The target, a steroid delta-isomerase from the Bacteroidota/Chlorobiota group: MKKLFLLCSMLGSFSLLAQKNSPTDLAQQQLKAYNQRNIEAFLEPYSDSVKVYEFPNKLMYKGKETMRKSYAEMFKSFPELNCTLKSRVVVGNTVIDEEKVFIKKGTPLIHAVAIYKIALGKIQEVYFISEK

The starting binder, a nanobody (VHH): QWQLVESGGGLVQAGGSLRLSCTASGFTFSFRFMAWYRQTAGNEREWVAFIFPLMRTYYAKSVKGRFTISRDNAKNTVYLQMNSLKPEDTAVYYCATMSSPKDYGGYDHWGQGTPVTVSS

Predicted complex (target, then binder):
């Protein structure tokens, strides 16, 4: 019984590890951490050299350390910060998330799209589309 | 002590443009969420635009496509470029930053405001 359960646990663990590396898993991990305002967990799915754009090609910033400084401040400043995932499309190594973001009482919900491009087990590029 | 100083307001004809500036001192500007609000007589302040530390911008529906918020982190300055101005845009404009909330909505920091009058 225990040895058979251990084998099932090994298979379950193997499956869990595979899920953590998928494009969807990476997008979900950073979303969950965002909603917990956990800066280190939020950054984990990102490449050290991540590039962040305003769609289609306007570079906003590069690098995980710049991302850390900005998001750490946002997480500290807004204890009710919450991103609701409205829809998700996955094509190969691309994840497209439609989001509604609550910042604080008295401000409107922010409606946006984030496009994540995954390679080498990490999010390498992000493209934001904002309601204009 | 945090200070925000608005400038650039004035009188302008409908259809005209103005550029407001807000210069910050006493805090680390580069990583702060910044906003513009406006207030007409007898009303609460209404949100106009947000700019996040990393240049993401958001606008109220009434100004979308006409107003542009931007920032210059080297000058500790946030801007509001107001184009195609309407008489309804007449208000006192305030820049703001959100305070650190520490589990409860901290006090927002505001400038003294800069008045904008749009004549028909």
């Amino acid at each position: 019984m225990k040895k058979l359960f251990l084998l099932c646990s090994m298979l379950g663990s193997f499956s869990l590890l595979a899920q953590k590396n998928s494009p969807t898993d990476l997008a979900q991990q950073q979303l969950k951490a965002y909603n917990q305002r956990n800066i280190e967990a939020f950054l984990e799915p990102y490449s050290d050299s991540v590039k962040v754009y305003e769609f289609p090609n306007k570079l906003m910033y590069k690098g995980k350390e710049t991302m850390r400084k900005s998001y750490a401040e946002m997480f500290k400043s807004f204890p009710e910060l919450n991103c609701t995932l409205k829809s998700r499309v996955v094509v190969g190594n691309t994840v497209i998330d439609e989001e509604k973001v609550f910042i604080k009482k008295g401000t409107p919900l922010i409606h946006a799209v984030a496009i994540y491009k995954i390679a080498l087990g990490k999010i390498q590029e992000v493209y934001f589309i904002s309601e204009k | 002590q945090w200070q925000l100083v608005e400038s650039g307001g004035g009188l302008v004809q409908a259809g005209g443009s103005l550029r407001l500036s807000c210069t910050a001192s006493g805090f680390t500007f580069s990583f702060r969420f910044m906003a513009w609000y406006r207030q007409t007589a007898g009303n609460e302040r209404e949100w106009v635009a947000f700019i996040f530390p990393l240049m993401r911008t958001y606008y109220a529906k009434s100004v979308k496509g006409r107003f542009t918020i931007s920032r210059d982190n080297a000058k500790n300055t946030v801007y509001l470029q107001m184009n195609s101005l309407k008489p309804e845009d007449t208000a006192v404009y305030y820049c703001a930053t959100m305070s650190s909330p520490k589990d409860y909505g901290g006090y927002d920091h505001w400038g003294q405001g800069t008045p904008v009058t749009v004549s028909s």

The site spanned a target helix carrying K69, S70, E73 and M74, strand residues including M60, Y61, I110 and F128, and nearby loops. The nanobody met it with all three complementarity-determining regions (CDRs) and with framework residues W47 and K64. Residues are numbered sequentially along each chain, not by an antibody scheme.

Each step mutated the template, meaning the best design up to that point. All structures and effects on binding came from computation rather than experiment.

## Step 1: Position 58

The mutation was Y to T at position 58, in CDR2, where the tyrosine lay against target I110. Predicted affinity was lower, and the template was kept. The variant could not be placed reliably on the target. Threonine was probably too short to cover the nonpolar I110 as the ring had.

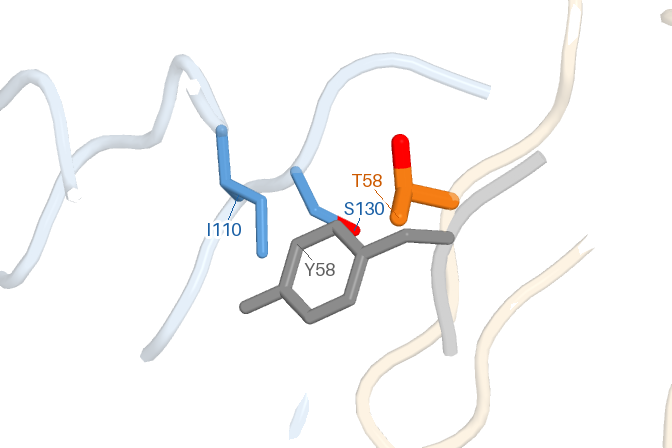
Y to T at binder position 58 beside target I110 and S130, with the old side chain in gray, the new one in orange and target residues in blue. The close-ups each come from a single predicted structure, whose polar contacts are dashed; a bond that most other predictions lack is treated as absent in the text.

## Step 2: Position 33

In CDR1, F to Y at position 33 added a hydroxyl to a ring that touched target F78. Predicted affinity was essentially unchanged, so the mutation was not adopted. The tyrosine still met F78, and binder L54 picked up target T66. The hydroxyl seemed to be tolerated without adding much.

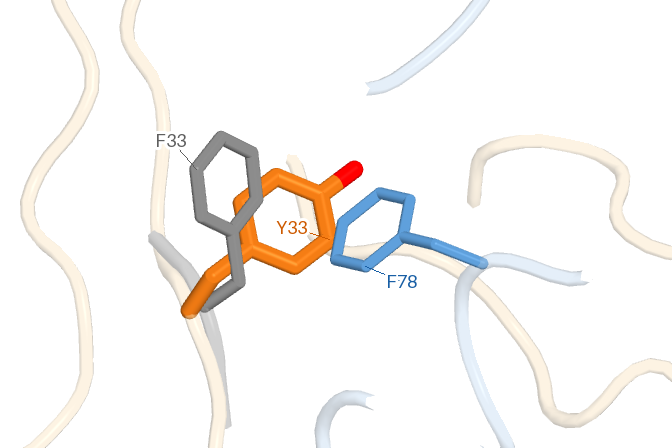
F to Y at binder position 33, shown with target F78.

## Step 3: Positions 32, 50, 56 and 99

This step combined R to K at position 32, F to K at position 50, R to V at position 56 and S to H at position 99. In the template, R32 formed a salt bridge with target E73, F50 touched target T107, R56 lay along target M60 and F128, and S99 grazed target S77.

The combination had lower predicted affinity and was dropped. No dependable model of the complex emerged. Losing the ring at 50 and the long side chain at 56 may have weakened CDR2 packing, but the effects could not be separated.

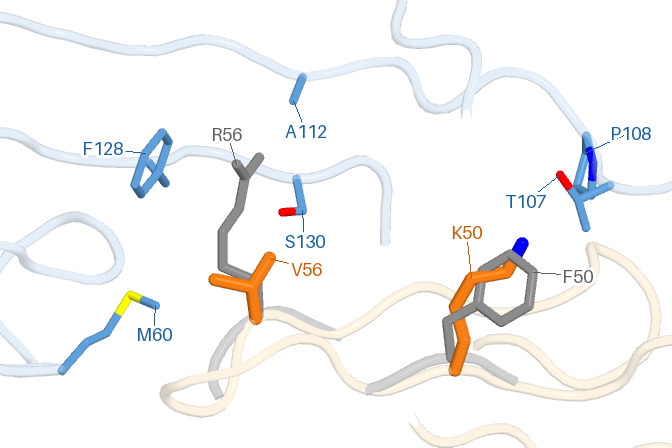
R to V at binder position 56 and F to K at position 50, overlaid on the template's pose, with target M60, T107, P108, A112, F128 and S130.

## Step 4: Position 103

D to N at position 103 removed a negative charge from a CDR3 residue that only brushed target P79. Predicted affinity came out lower, and the aspartate stayed. The variant's binding mode was uncertain, and so faint an original contact did not explain the loss.

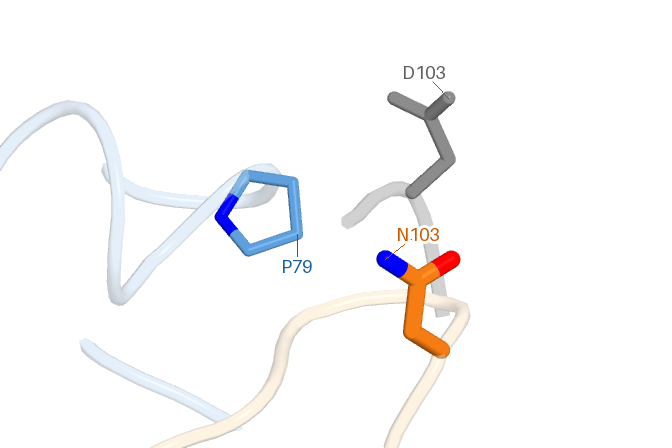
D to N at binder position 103, superimposed on the template's pose near target P79.

## Step 5: Position 31

F to R at position 31 replaced a CDR1 ring that rested on K69, S70 and E73 of the target helix. The result was lower predicted affinity, so the template stood. No convincing bound arrangement was found. Although arginine could in principle pair with E73, it gave up the ring's packing and may have been repelled by K69.

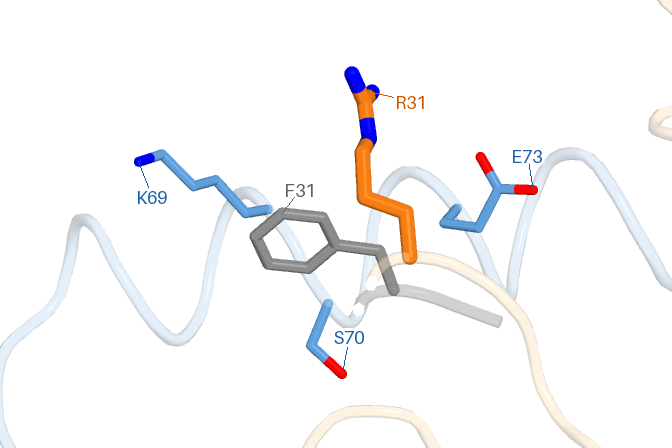
F to R at binder position 31, with target K69, S70 and E73.

## Step 6: Positions 31, 54, 56 and 101

The mutations were F to H at position 31, L to H at position 54, R to Y at position 56 and P to D at position 101. Beforehand, F31 sat on the target helix, L54 touched target Y61 and S70, and R56 met target M60 and F128. Binder P101 had no consistent partner.

Predicted affinity was lower, and none of the four was kept. With the variant's placement unresolved, no single mutation could be blamed, though step 5 made the loss of F31 a plausible contributor.

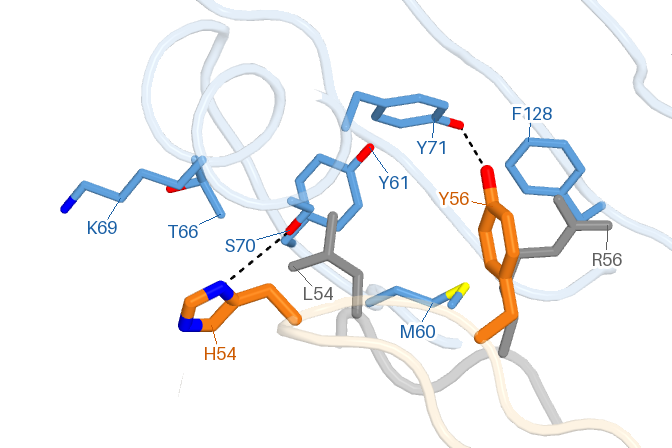
R to Y at binder position 56 and L to H at position 54, with target M60, Y61, T66, K69, S70, Y71 and F128.

## Step 7: Position 50

F to Y at position 50 put a hydroxyl on the CDR2 ring next to target T107. This lowered predicted affinity, and phenylalanine was retained. The new contacts could not be read with confidence. Perhaps the hydroxyl lacked room or a hydrogen-bond partner here, whereas position 33 had accommodated it.

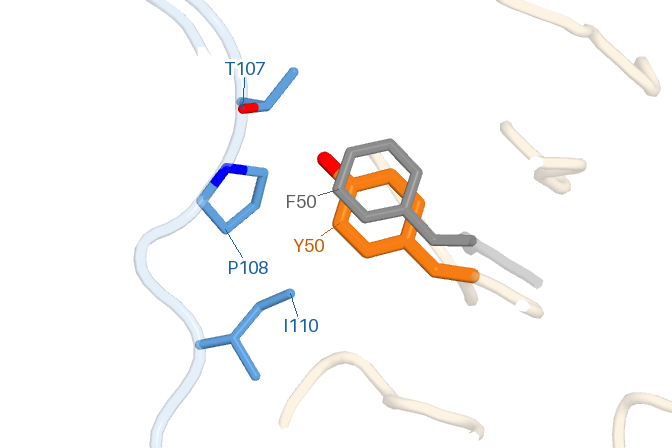
F to Y at binder position 50, near target T107, P108 and I110.

## Step 8: Position 31

F to K at position 31 again removed the ring lying over target K69, S70 and E73. The variant was lower in predicted affinity and was set aside. Like the arginine version, it had no well-defined placement. Together they suggested that this part of the helix suited an aromatic face better than a flexible, positively charged chain.

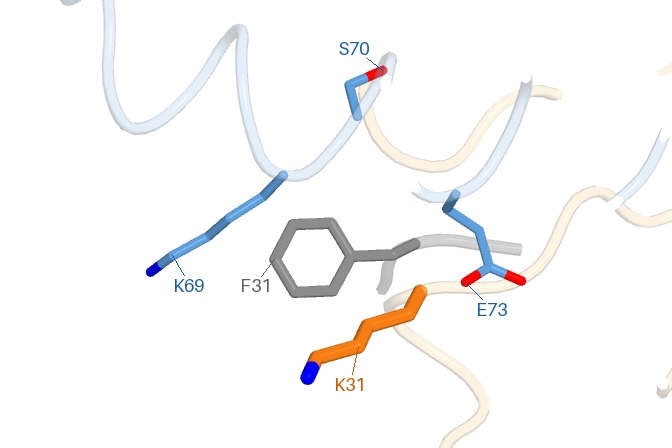
F to K at binder position 31, alongside target K69, S70 and E73.

## Step 9: Position 32

R to K at position 32, now made alone, changed the salt-bridge partner of target E73. Predicted affinity held about level, and the template kept its arginine. Lysine formed the same bridge, so either positive side chain appeared to serve. The loss in step 3 therefore probably involved the other mutations.

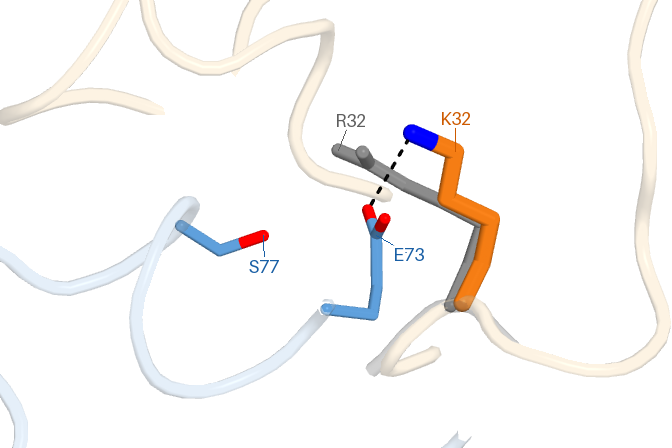
R to K at binder position 32, with target E73 and S77.

## Step 10: Position 54

L to R at position 54 altered the CDR2 residue that leaned on target Y61 and S70. Predicted affinity was lower than the template's, and the mutation was discarded. The modelled complex was too uncertain to interpret. Arginine may have been too long for the space, or its positive charge may have been unwelcome.

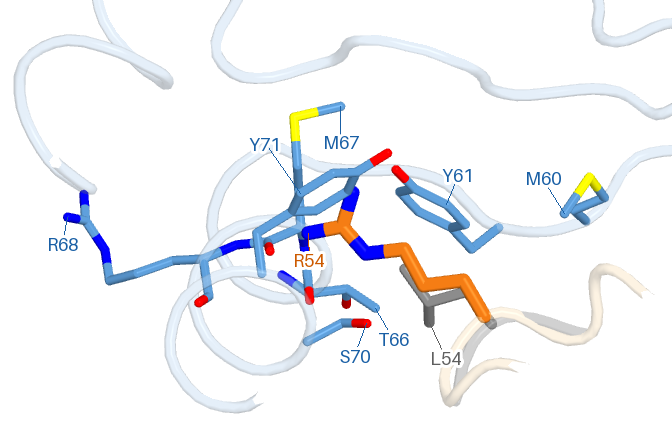
L to R at binder position 54, laid over the template's pose, with target M60, Y61, T66, M67, R68, S70 and Y71.

## Step 11: Position 58

Y to S at position 58 exchanged the ring on target I110 for a small polar side chain. Lower predicted affinity followed, leaving the template as it was. As with threonine, no trustworthy bound structure resulted. Both replacements had a hydroxyl but no ring, which pointed to the ring as the useful part of tyrosine.

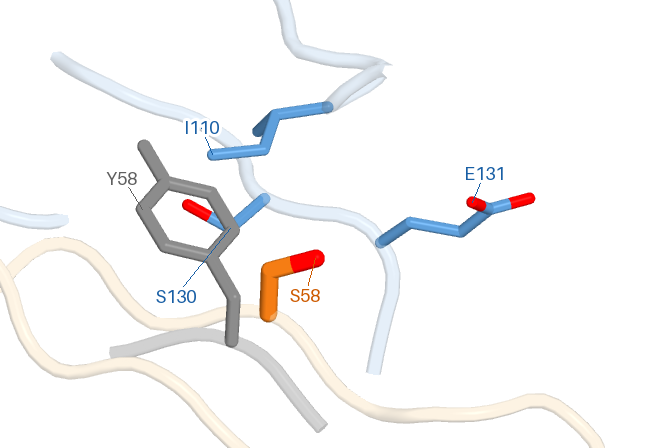
Y to S at binder position 58, beside target I110, S130 and E131.

## Step 12: Position 52

F to I at position 52 changed a CDR2 residue nestled against target M74 and I103. Predicted affinity was lower, so phenylalanine remained. How the variant would sit was unclear. Hydrophobicity alone was apparently insufficient, perhaps because the shorter, branched isoleucine could not span both partners.

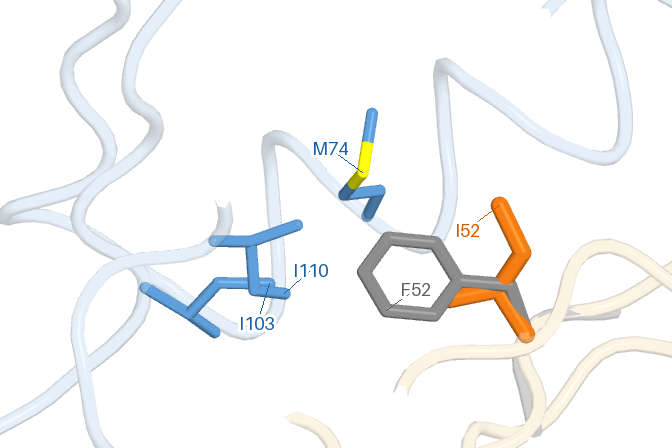
F to I at binder position 52, with target M74, I103 and I110.

## Step 13: Position 101

P to S at position 101 replaced a CDR3 residue that made no lasting contact with the target. Predicted affinity was higher, and this variant became the template.

The serine hydrogen-bonded to the backbone of target K76, rested against target S77 and formed a backbone-to-backbone hydrogen bond with it. Binder S100 also bonded to S77 through their backbones, binder S99 settled against S77, and binder L54 reached target T66. Proline lacks an amide hydrogen and restricts the backbone, so serine probably both supplied donors and let the loop fit the end of the helix.

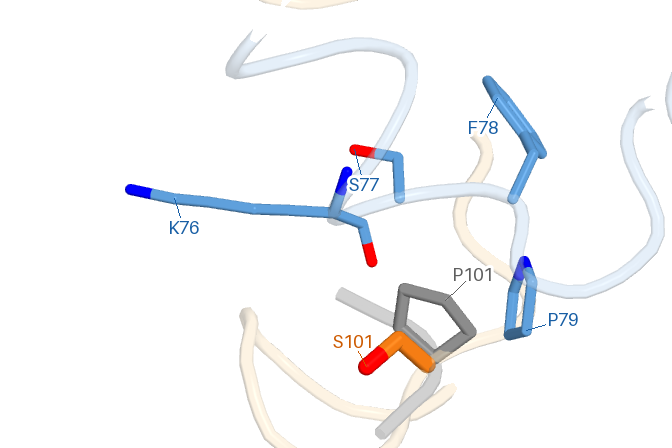
P to S at binder position 101, with target K76, S77, F78 and P79.

## Step 14: Position 54

L to D at position 54 put a short acidic side chain where leucine now touched target Y61, T66 and S70. Predicted affinity was much higher, and the mutation joined S101 in the template.

Aspartate kept only the Y61 contact. Elsewhere, binder P53 gained target S70 and E73, and binder F50 gained target I110, while binder S99 lost its packing against target S77. The smaller residue may have let CDR2 sit closer. Given the arginine result, negative charge may also have helped, although no new salt bridge appeared.

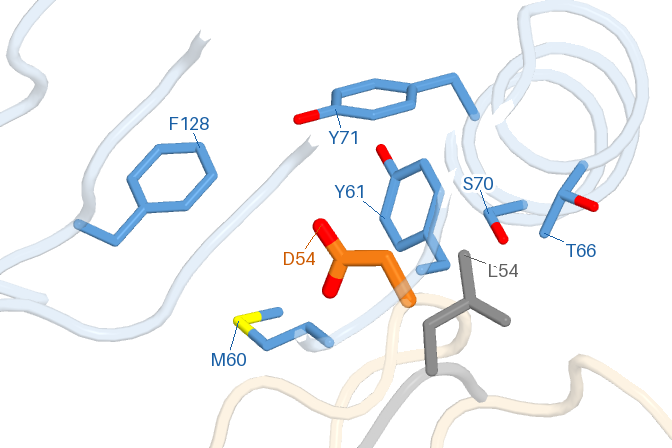
L to D at binder position 54, among target M60, Y61, T66, S70, Y71 and F128.

## Step 15: Positions 33, 55, 58 and 99

This step made F to L at position 33, M to G at position 55, Y to F at position 58 and S to T at position 99. In the current template, F33 touched target M74, F78 and I103, and M55 skimmed target M60. Binder Y58 covered target I110, A112 and S130, while S99 hydrogen-bonded to the backbone of target S77.

Together they gave higher predicted affinity, and all four were carried forward. L33 retained target M74 and F78, G55 stayed at the fringe of target M60, F58 retained target I110 and S130, and T99 preserved the hydrogen bond. Binder D54 shifted from target Y61 to M60, and binder P53 lost target E73. These contacts did not explain the gain, and no one mutation could be credited. F58 did fit the earlier inference that the ring mattered more than the hydroxyl.

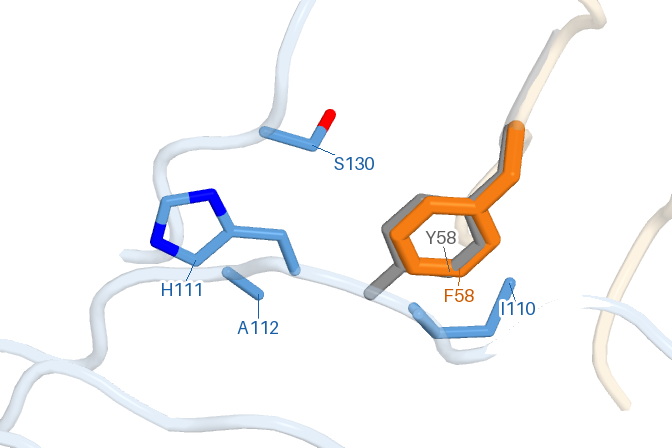
Y to F at binder position 58, with target I110, H111, A112 and S130.

## The resulting design

The step 15 variant was best overall, with much higher predicted affinity than the start. It carried L33, D54, G55, F58, T99 and S101.

Its sequence: QWQLVESGGGLVQAGGSLRLSCTASGFTFSFRLMAWYRQTAGNEREWVAFIFPDGRTFYAKSVKGRFTISRDNAKNTVYLQMNSLKPEDTAVYYCATMTSSKDYGGYDHWGQGTPVTVSS

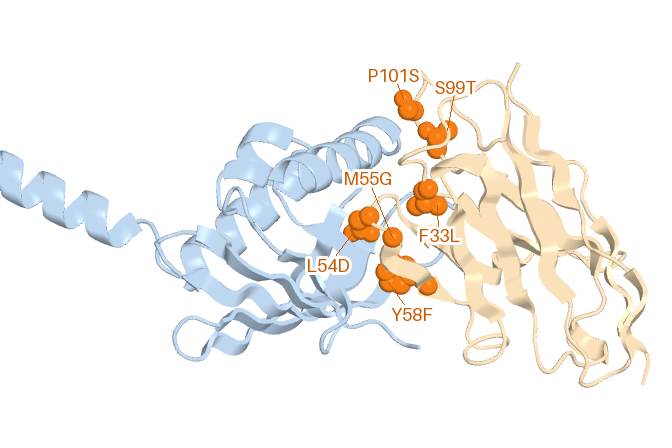
The whole final complex, with the target in pale blue, the binder in pale orange and side chains that differ from the start as orange spheres.

## What the target wanted

The predictions favored aromatic binder residues at 31 against the target helix, at 50 against target T107 and its neighbors, at 52 against target M74 and I103, and at 58 against target I110. Position 33 accepted a ring or, in combination, leucine beside target F78. They also favored a short acidic residue at 54 and small polar residues at 99 to 101, hydrogen-bonding to the target backbone at K76 and S77.

Either R or K at 32 paired with target E73. Binder K64 and D108 formed salt bridges with target E131 and K104, respectively, while binder W47, R56 and Y104 added packing, though none of these five was tested alone. By these predictions, the choices to avoid were positive side chains at 31 or 54, tyrosine at 50, isoleucine at 52, small polar residues at 58, proline at 101 and asparagine at 103.